The starting design is a 93-residue minibinder that rests its second and fourth helices against the antitoxin component of a Campylobacter toxin-antitoxin system.

Target: MFEKSSVERLKKISDKISSILNKCEDGVAQALADEDVLQPAIMMQFINIHALLKGLQESNDLQALAIFSKDEIRAINAIRNIASHEYERLNFELIEIAIKDYLPTLNQKITSALKPYRKGKSEG

Starting design: GDEEFEELAQRIIDEYEGQAEYLSEEERQANLFAKFVANTNQLLEQGKVAQARELFRRLAPLLEGDNRSFLRSLYRRLLRKHGFSEEEIEELV

Folding the sequences together gives this model.
Amino acid sequence: MFEKSSVERLKKISDKISSILNKCEDGVAQALADEDVLQPAIMMQFINIHALLKGLQESNDLQALAIFSKDEIRAINAIRNIASHEYERLNFELIEIAIKDYLPTLNQKITSALKPYRKGKSEG
Amino acid sequence: GDEEFEELAQRIIDEYEGQAEYLSEEERQANLFAKFVANTNQLLEQGKVAQARELFRRLAPLLEGDNRSFLRSLYRRLLRKHGFSEEEIEELV
């Protein structure tokens, strides 16, 4: 059973993952090539996801943290470091792998873990 | 000149602050970053380097934590795109 604050953080993380995936619906590489609009917006969302994950870690809710694999956490941390400190050295391969391979699976795990906390399942 | 820049900078700030009544923080930040990129590119293309630097200095306080650091990193990347050397970038940031 998750703490209430963890449920809220997980919902926000899922919303931000969905935002990234939506921005990449025409292609991840194409979205990241848009240096003026989509790329900054995607990088901002990774920064915001990292902040939410850090808050979850500080709350020490071990059950909520167990949703995240070590590789997912490492990728989120690495991308935040690039965005905040070394954006000029952006490694598109890491970010593309995170969006294509890690985020959809992570979002599925989060939404599944949140089902008991969503009273509004219209079909059950 | 300078009066046009003052109006531009203040409009971006006023829009960001006013959007809090209608948009999520996420949407506001995305709009702010998009405005920053577009206007910084335009100022640098016009050779208005001092104004580009001032725009960064005025928008950075609207952000907190890692998003402020990201704006700084984005500014550095825009300067590099416009041909500034690493030494020049360190002076301008």
């Amino acid at each position: 059973m998750f703490e209430k604050s963890s449920v809220e953080r997980l919902k926000k993380i899922s919303d931000k993952i969905s935002s990234i995936l939506n921005k990449c619906e025409d292609g991840v590489a194409q979205a990241l090539a848009d240096e003026d609009v989509l790329q900054p917006a995607i990088m901002m969302q990774f920064i915001n996801i990292h902040a939410l994950l850090k808050g979850l870690q500080e709350s020490n809710d071990l059950q909520a943290l167990a949703i995240f694999s070590k590789d997912e956490i490492r990728a989120i941390n690495a991308i935040r470091n690039i965005a905040s400190h070394e954006y000029e050295r952006l490694n598109f391969e890491l970010i593309e792998i995170a969006i294509k391979d890690y985020l959809p699976t992570l979002n599925q795990k989060i939404t599944s873990a949140l089902k008991p906390y969503r009273k509004g399942k219209s079909e059950g | 000149g300078d009066e046009e820049f003052e109006e531009l900078a203040q409009r971006i700030i006023d829009e960001y602050e006013g959007q809090a009544e209608y948009l999520s923080e996420e949407e506001r930040q995305a709009n702010l970053f998009a405005k920053f990129v577009a206007n910084t590119n335009q100022l640098l293309e016009q050779g208005k380097v001092a104004q580009a630097r001032e725009l960064f200095r005025r928008l950075a306080p609207l952000l907190e934590g890692d998003n402020r650091s990201f704006l700084r990193s984005l500014y550095r990347r825009l300067l590099r795109k416009h041909g500034f050397s690493e030494e020049e970038i360190e002076e301008l940031v």

All structures and outcomes here are computed predictions, and real binding may differ.

From helix 4, the binder's Phe70 settles into a largely hydrophobic patch around target Met44, while binder Asp66 and Arg77 form salt bridges with target Arg80 and Glu35, respectively. From helix 2, binder Glu26 pairs with target Lys16, and binder Gln29, Ala30 and Phe33 lean on Met44. Every swap is made in the binder and judged against the running best, initially this design.

What follows from p.Ser69Lys + p.Phe70Gln + p.Arg76Glu? Ser69 rests on target Ser84, Phe70 fills the hydrophobic patch, and Arg76 grazes target Glu88.

Prediction: The variant comes out far behind, with no reliable bound arrangement. Putting a polar amide into the patch is a plausible cause, but the three effects cannot be separated.

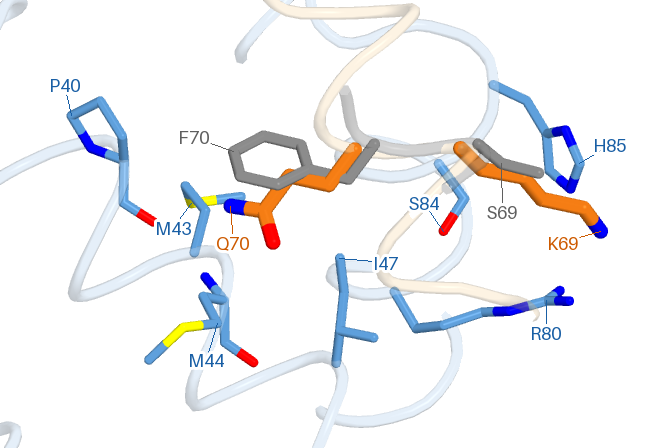
Swaps p.Phe70Gln and p.Ser69Lys are laid onto the earlier pose, with old side chains gray, new ones orange and target residues, including Met44 and Ser84, blue. Each close-up shows one of several predicted models, with close polar atoms joined by dashes; some don't hold up in repeat predictions, and the text doesn't count them.

How does p.Ala34Val fare, enlarging a side chain that just brushes target Asp36?

Prediction: Predicted affinity is lower. Valine finds no consistent contact, and binder Asn67 loses its hydrogen bond to target Asn48. The branched side chain, less suited to a helix than alanine, may shift how the binder sits.

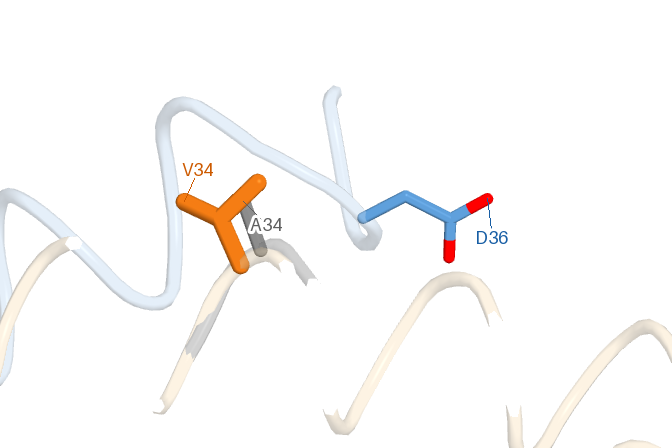
The p.Ala34Val swap is shown beside target Asp36.

What about p.Asp66Asn + p.Arg77Met + p.Arg80Lys? Asp66 pairs with target Arg80, Arg77 bonds to target Glu35 and Gln39, and the binder's own Arg80 lies against target Glu88.

Prediction: Predicted affinity decreases sharply, and the binder's placement becomes uncertain. Two salt bridges lose their binder charge at once, which probably matters, though no single swap can be blamed.

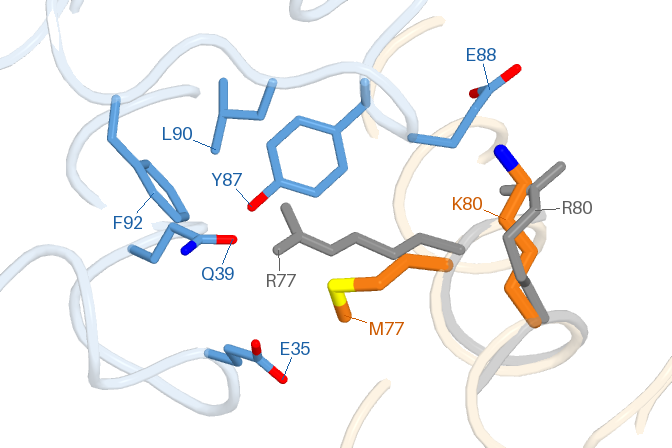
Swaps p.Arg77Met and p.Arg80Lys are overlaid on the earlier pose near target Glu35, Tyr87 and Glu88.

What does p.Phe70Met do, where the ring touches target Pro40, Met43, Met44, Ile47, Ala83 and Tyr87?

Prediction: It comes out behind. Methionine reaches the same residues, and binder Asp66 even gains packing against target Ile47 and Ser84, so the contacts alone do not explain the loss. A rigid, flat ring may fill the patch better than a flexible chain.

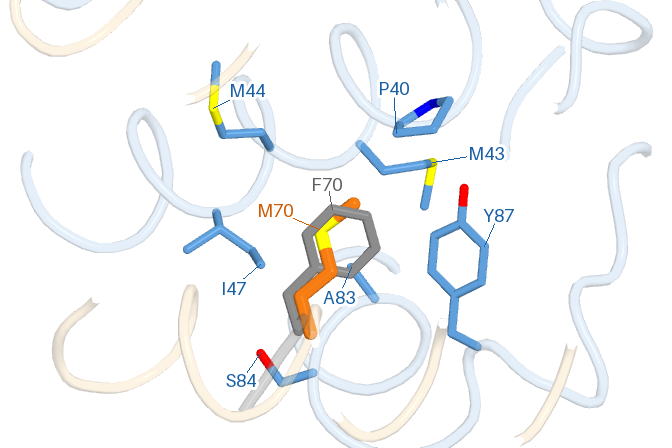
The p.Phe70Met swap sits among target Pro40, Met43, Met44, Ile47 and Tyr87.

What happens when p.Phe33Tyr adds a hydroxyl to a ring lying against target Met44?

Prediction: Predicted affinity is essentially unchanged, and the swap is not kept. Tyrosine holds the Met44 contact, and binder Arg77 gains packing against target Glu35. The hydroxyl appears to find no useful partner.

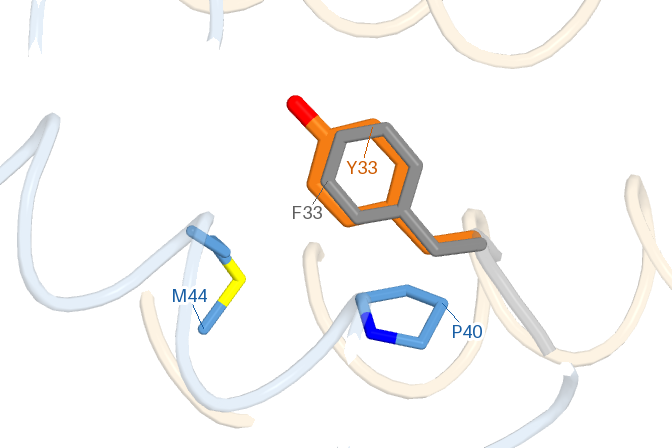
The p.Phe33Tyr swap appears with target Pro40 and Met44.

And p.Asp66Arg? The aspartate makes a salt bridge with target Arg80 and a backbone hydrogen bond with target Ser84.

Prediction: Predicted affinity is much lower, and no dependable complex emerges. Reversing the charge likely turns attraction to target Arg80 into repulsion.

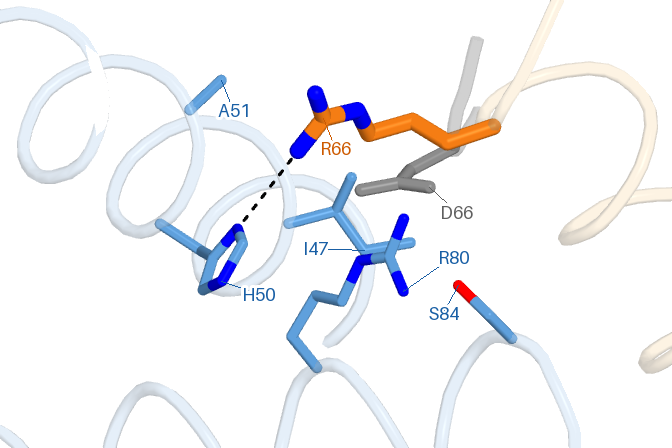
The p.Asp66Arg swap is drawn with target Ile47, Arg80 and Ser84.

What comes of p.Glu26Asp, which shortens the acid that pairs with target Lys16 and hydrogen-bonds to target Gln45?

Prediction: Predicted affinity increases greatly, and this variant becomes the running best. Aspartate keeps both interactions and also lies against target Met44. With one methylene fewer, it may give up less freedom on binding or let helix 2 sit closer.

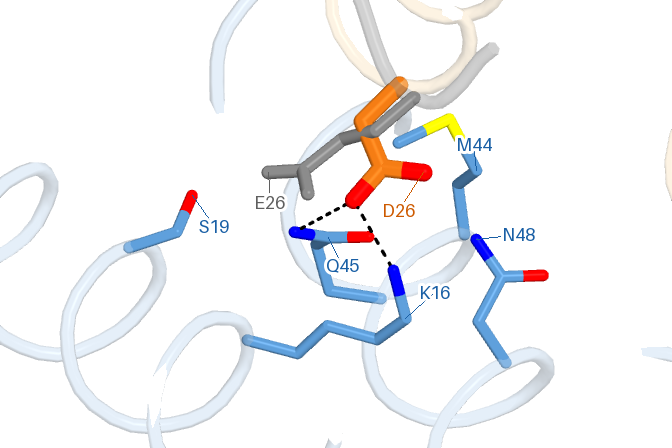
The p.Glu26Asp swap is shown near target Lys16, Met44, Gln45 and Asn48.

How does p.Phe33Ala + p.Arg76Phe + p.Arg77Phe compare? Phe33 rests on target Met44, Arg76 skims target Glu88, and Arg77 pairs with target Glu35 while lying along Tyr87, Glu88 and Leu90.

Prediction: The variant comes out ahead, and all three swaps join Asp26 in the running best. Phe77 lies against target Glu35 and Tyr87, Ala33 only grazes Pro40 and Met44, and Phe76 has no lasting target contact. Binder Ala30 shifts from target Met44 to Ala41, while binder Leu63 and Asn67 now meet Met44. Aromatic packing and a resettling around Met44 may outweigh the lost salt bridge, but the credit cannot be divided.

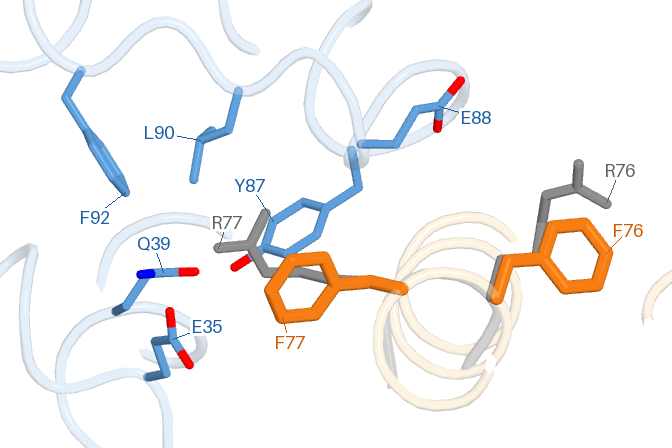
Swaps p.Arg77Phe and p.Arg76Phe appear with target Glu35, Tyr87 and Glu88.

What is the effect of p.Ser69Glu, at a small residue tucked against target Ser84?

Prediction: Predicted affinity decreases steeply. Glutamate still touches Ser84 and gains a salt bridge with target Arg80, but binder Asp66 loses its backbone hydrogen bond to Ser84. Binder Gln29 and Leu63 also lose their links to target Asn48 and Met44. The longer acid seems to gain its salt bridge by disturbing the wider fit.

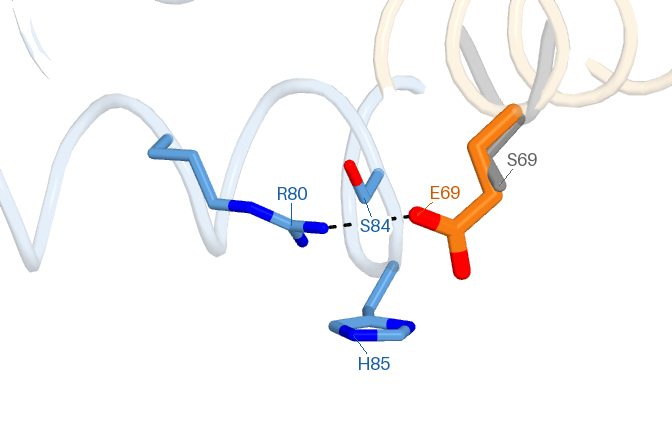
The p.Ser69Glu swap lies beside target Arg80, Ser84 and His85.

Where does p.Asp66Gln lead, putting a neutral amide in place of the acid that engages target Arg80 and Ser84?

Prediction: It falls far behind, without a trustworthy binding position. Since glutamine and arginine both fare poorly, the position probably needs its negative charge, and merely avoiding repulsion is not enough.

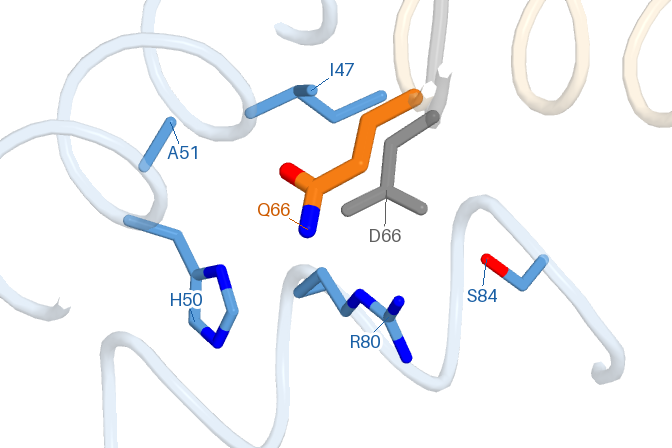
The p.Asp66Gln swap is shown with target His50, Arg80 and Ser84.

What does p.Phe70Val bring, exchanging one hydrophobic residue for another in the patch around target Met44?

Prediction: Predicted affinity is far lower, and the binder has no clear placement. Valine is probably too short to span a patch that methionine could still reach across, suggesting that size and shape matter alongside hydrophobicity.

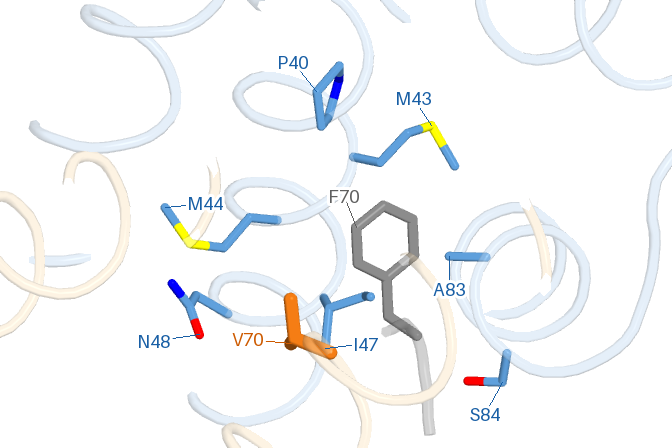
The p.Phe70Val swap appears among target Pro40, Met43, Met44 and Ile47.

How about p.Val37Gln + p.Asn67Trp + p.Ser69Tyr? Val37 touches target Asp36, Asn67 meets target Met44 and hydrogen-bonds to Asn48, and Ser69 rests on target Ser84.

Prediction: Predicted affinity decreases markedly, leaving the bound arrangement unresolved. All three side chains grow, so crowding is plausible, though its source is unclear.

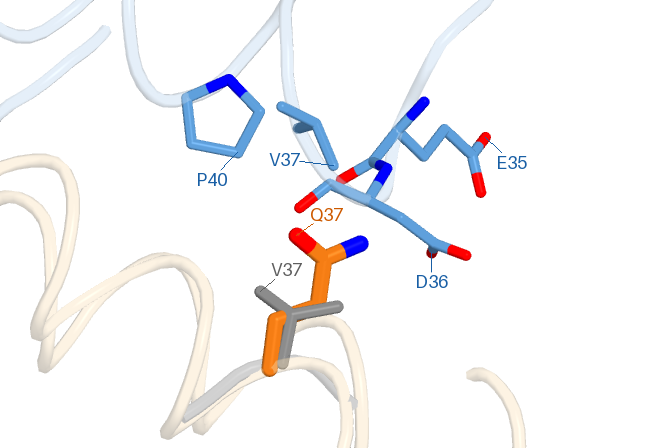
The p.Val37Gln swap is laid onto the earlier pose near target Glu35, Asp36 and Pro40.

What changes with p.Leu63Val, at a loop residue that leans on target Met44?

Prediction: The variant comes out far behind, and no convincing complex forms. The shorter valine may fall short of Met44, or its branching may reshape the loop leading into helix 4.

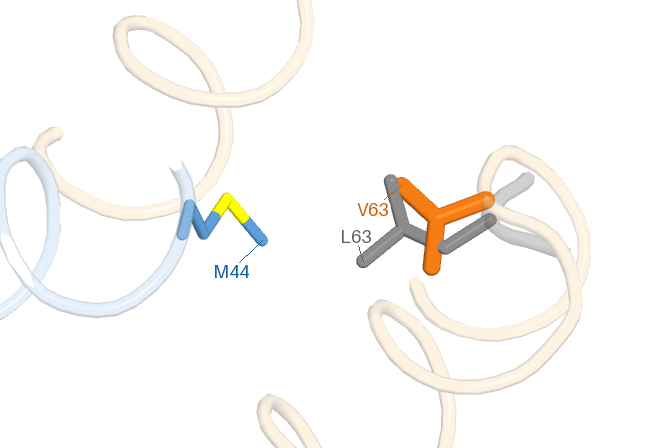
The p.Leu63Val swap is drawn beside target Met44.

What results from p.Asp26Met? In the running best, this aspartate pairs with target Lys16 and hydrogen-bonds to target Gln45 and Asn48.

Prediction: Predicted affinity is much lower, with the binder's position in doubt. Methionine is uncharged and a poor hydrogen-bond partner, so it likely cannot sustain this polar network.

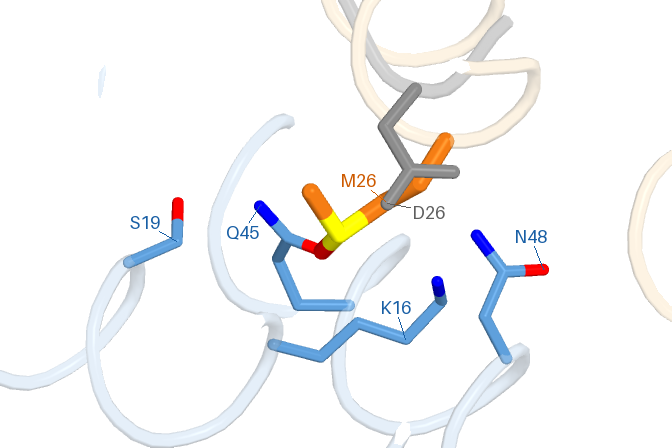
The p.Asp26Met swap is shown with target Lys16, Gln45 and Asn48.

How does p.Asp26Glu + p.Gln29Ala + p.Phe77Lys fare? Asp26 engages target Lys16, Gln45 and Asn48, Gln29 touches target Met44 and bonds to Asn48, and Phe77 lies on target Glu35 and Tyr87.

Prediction: It lands far behind. Glu26 pairs with target Lys16 and Lys77 with target Glu35, but positions 26 and 29 lose their hydrogen bonds. Binder Lys81 also loses its salt bridge to Glu35, Leu63 its contact with Met44, and Asp66 its bond to Ser84. The charge pairs apparently cannot offset these losses, though each swap's share is unknown.

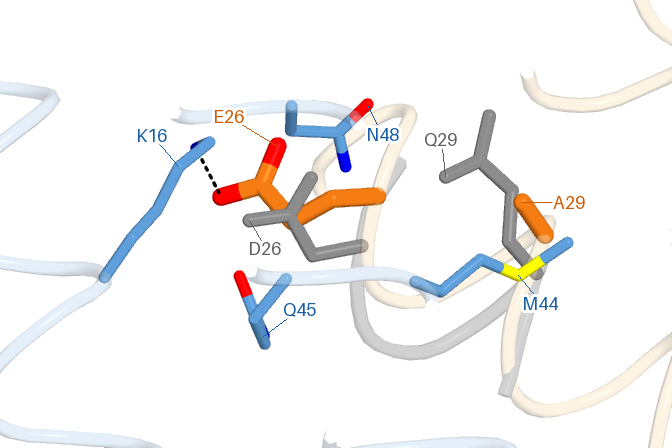
Swaps p.Asp26Glu and p.Gln29Ala appear near target Lys16, Met44, Gln45 and Asn48.

What follows from p.Ala34Ser + p.Leu74Met + p.Lys81Ile? Ala34 brushes target Asp36 and Val37, Leu74 rests on target Tyr87, and Lys81 pairs with target Glu35.

Prediction: Predicted affinity decreases greatly, and the binder cannot be placed reliably. Isoleucine cannot form the salt bridge and methionine may fit Tyr87 less snugly, but the causes remain entangled.

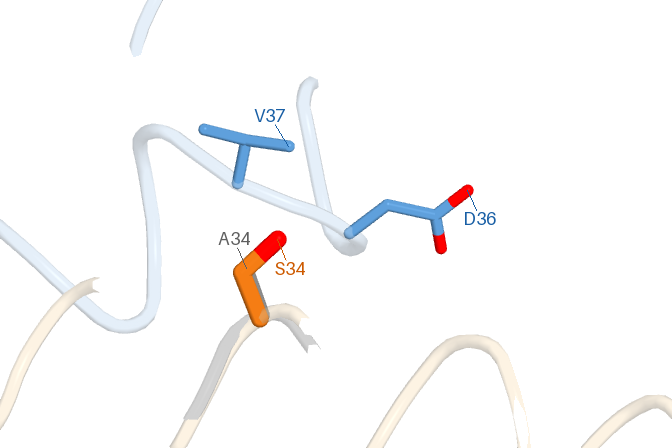
The p.Ala34Ser swap is overlaid on the earlier pose beside target Asp36 and Val37.

The best design overall carries p.Glu26Asp + p.Phe33Ala + p.Arg76Phe + p.Arg77Phe. Its interface is modelled with confidence, and its predicted affinity is far higher than the starting design's.

Final design: GDEEFEELAQRIIDEYEGQAEYLSEDERQANLAAKFVANTNQLLEQGKVAQARELFRRLAPLLEGDNRSFLRSLYFFLLRKHGFSEEEIEELV

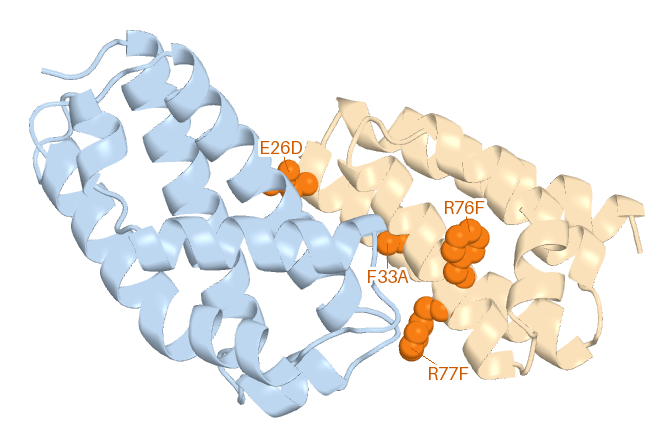
The final complex shows the target in pale blue and the binder in pale orange, with side chains that differ from the start as orange spheres.

For this target, the predictions favor a hydrophobic core flanked by well-placed acids. The binder's core is a large aromatic ring at position 70, supported by Leu63 against target Met44. The acids are a short aspartate at 26, facing target Lys16, Gln45 and Asn48, and another at 66, facing target Arg80.

Around these, the favored binder keeps a small serine at 69, amides at 29 and 67 for target Asn48, Leu74 and Phe77 against target Tyr87, and Lys81 opposite target Glu35. Apart from Ser69, these were changed only in combinations, as were Ala33 and Phe76, so their individual worth is less certain. The predictions argue against removing either acid, shrinking Leu63, replacing the ring at 70, putting valine at 34, or adding a salt bridge at the expense of existing packing and hydrogen bonds.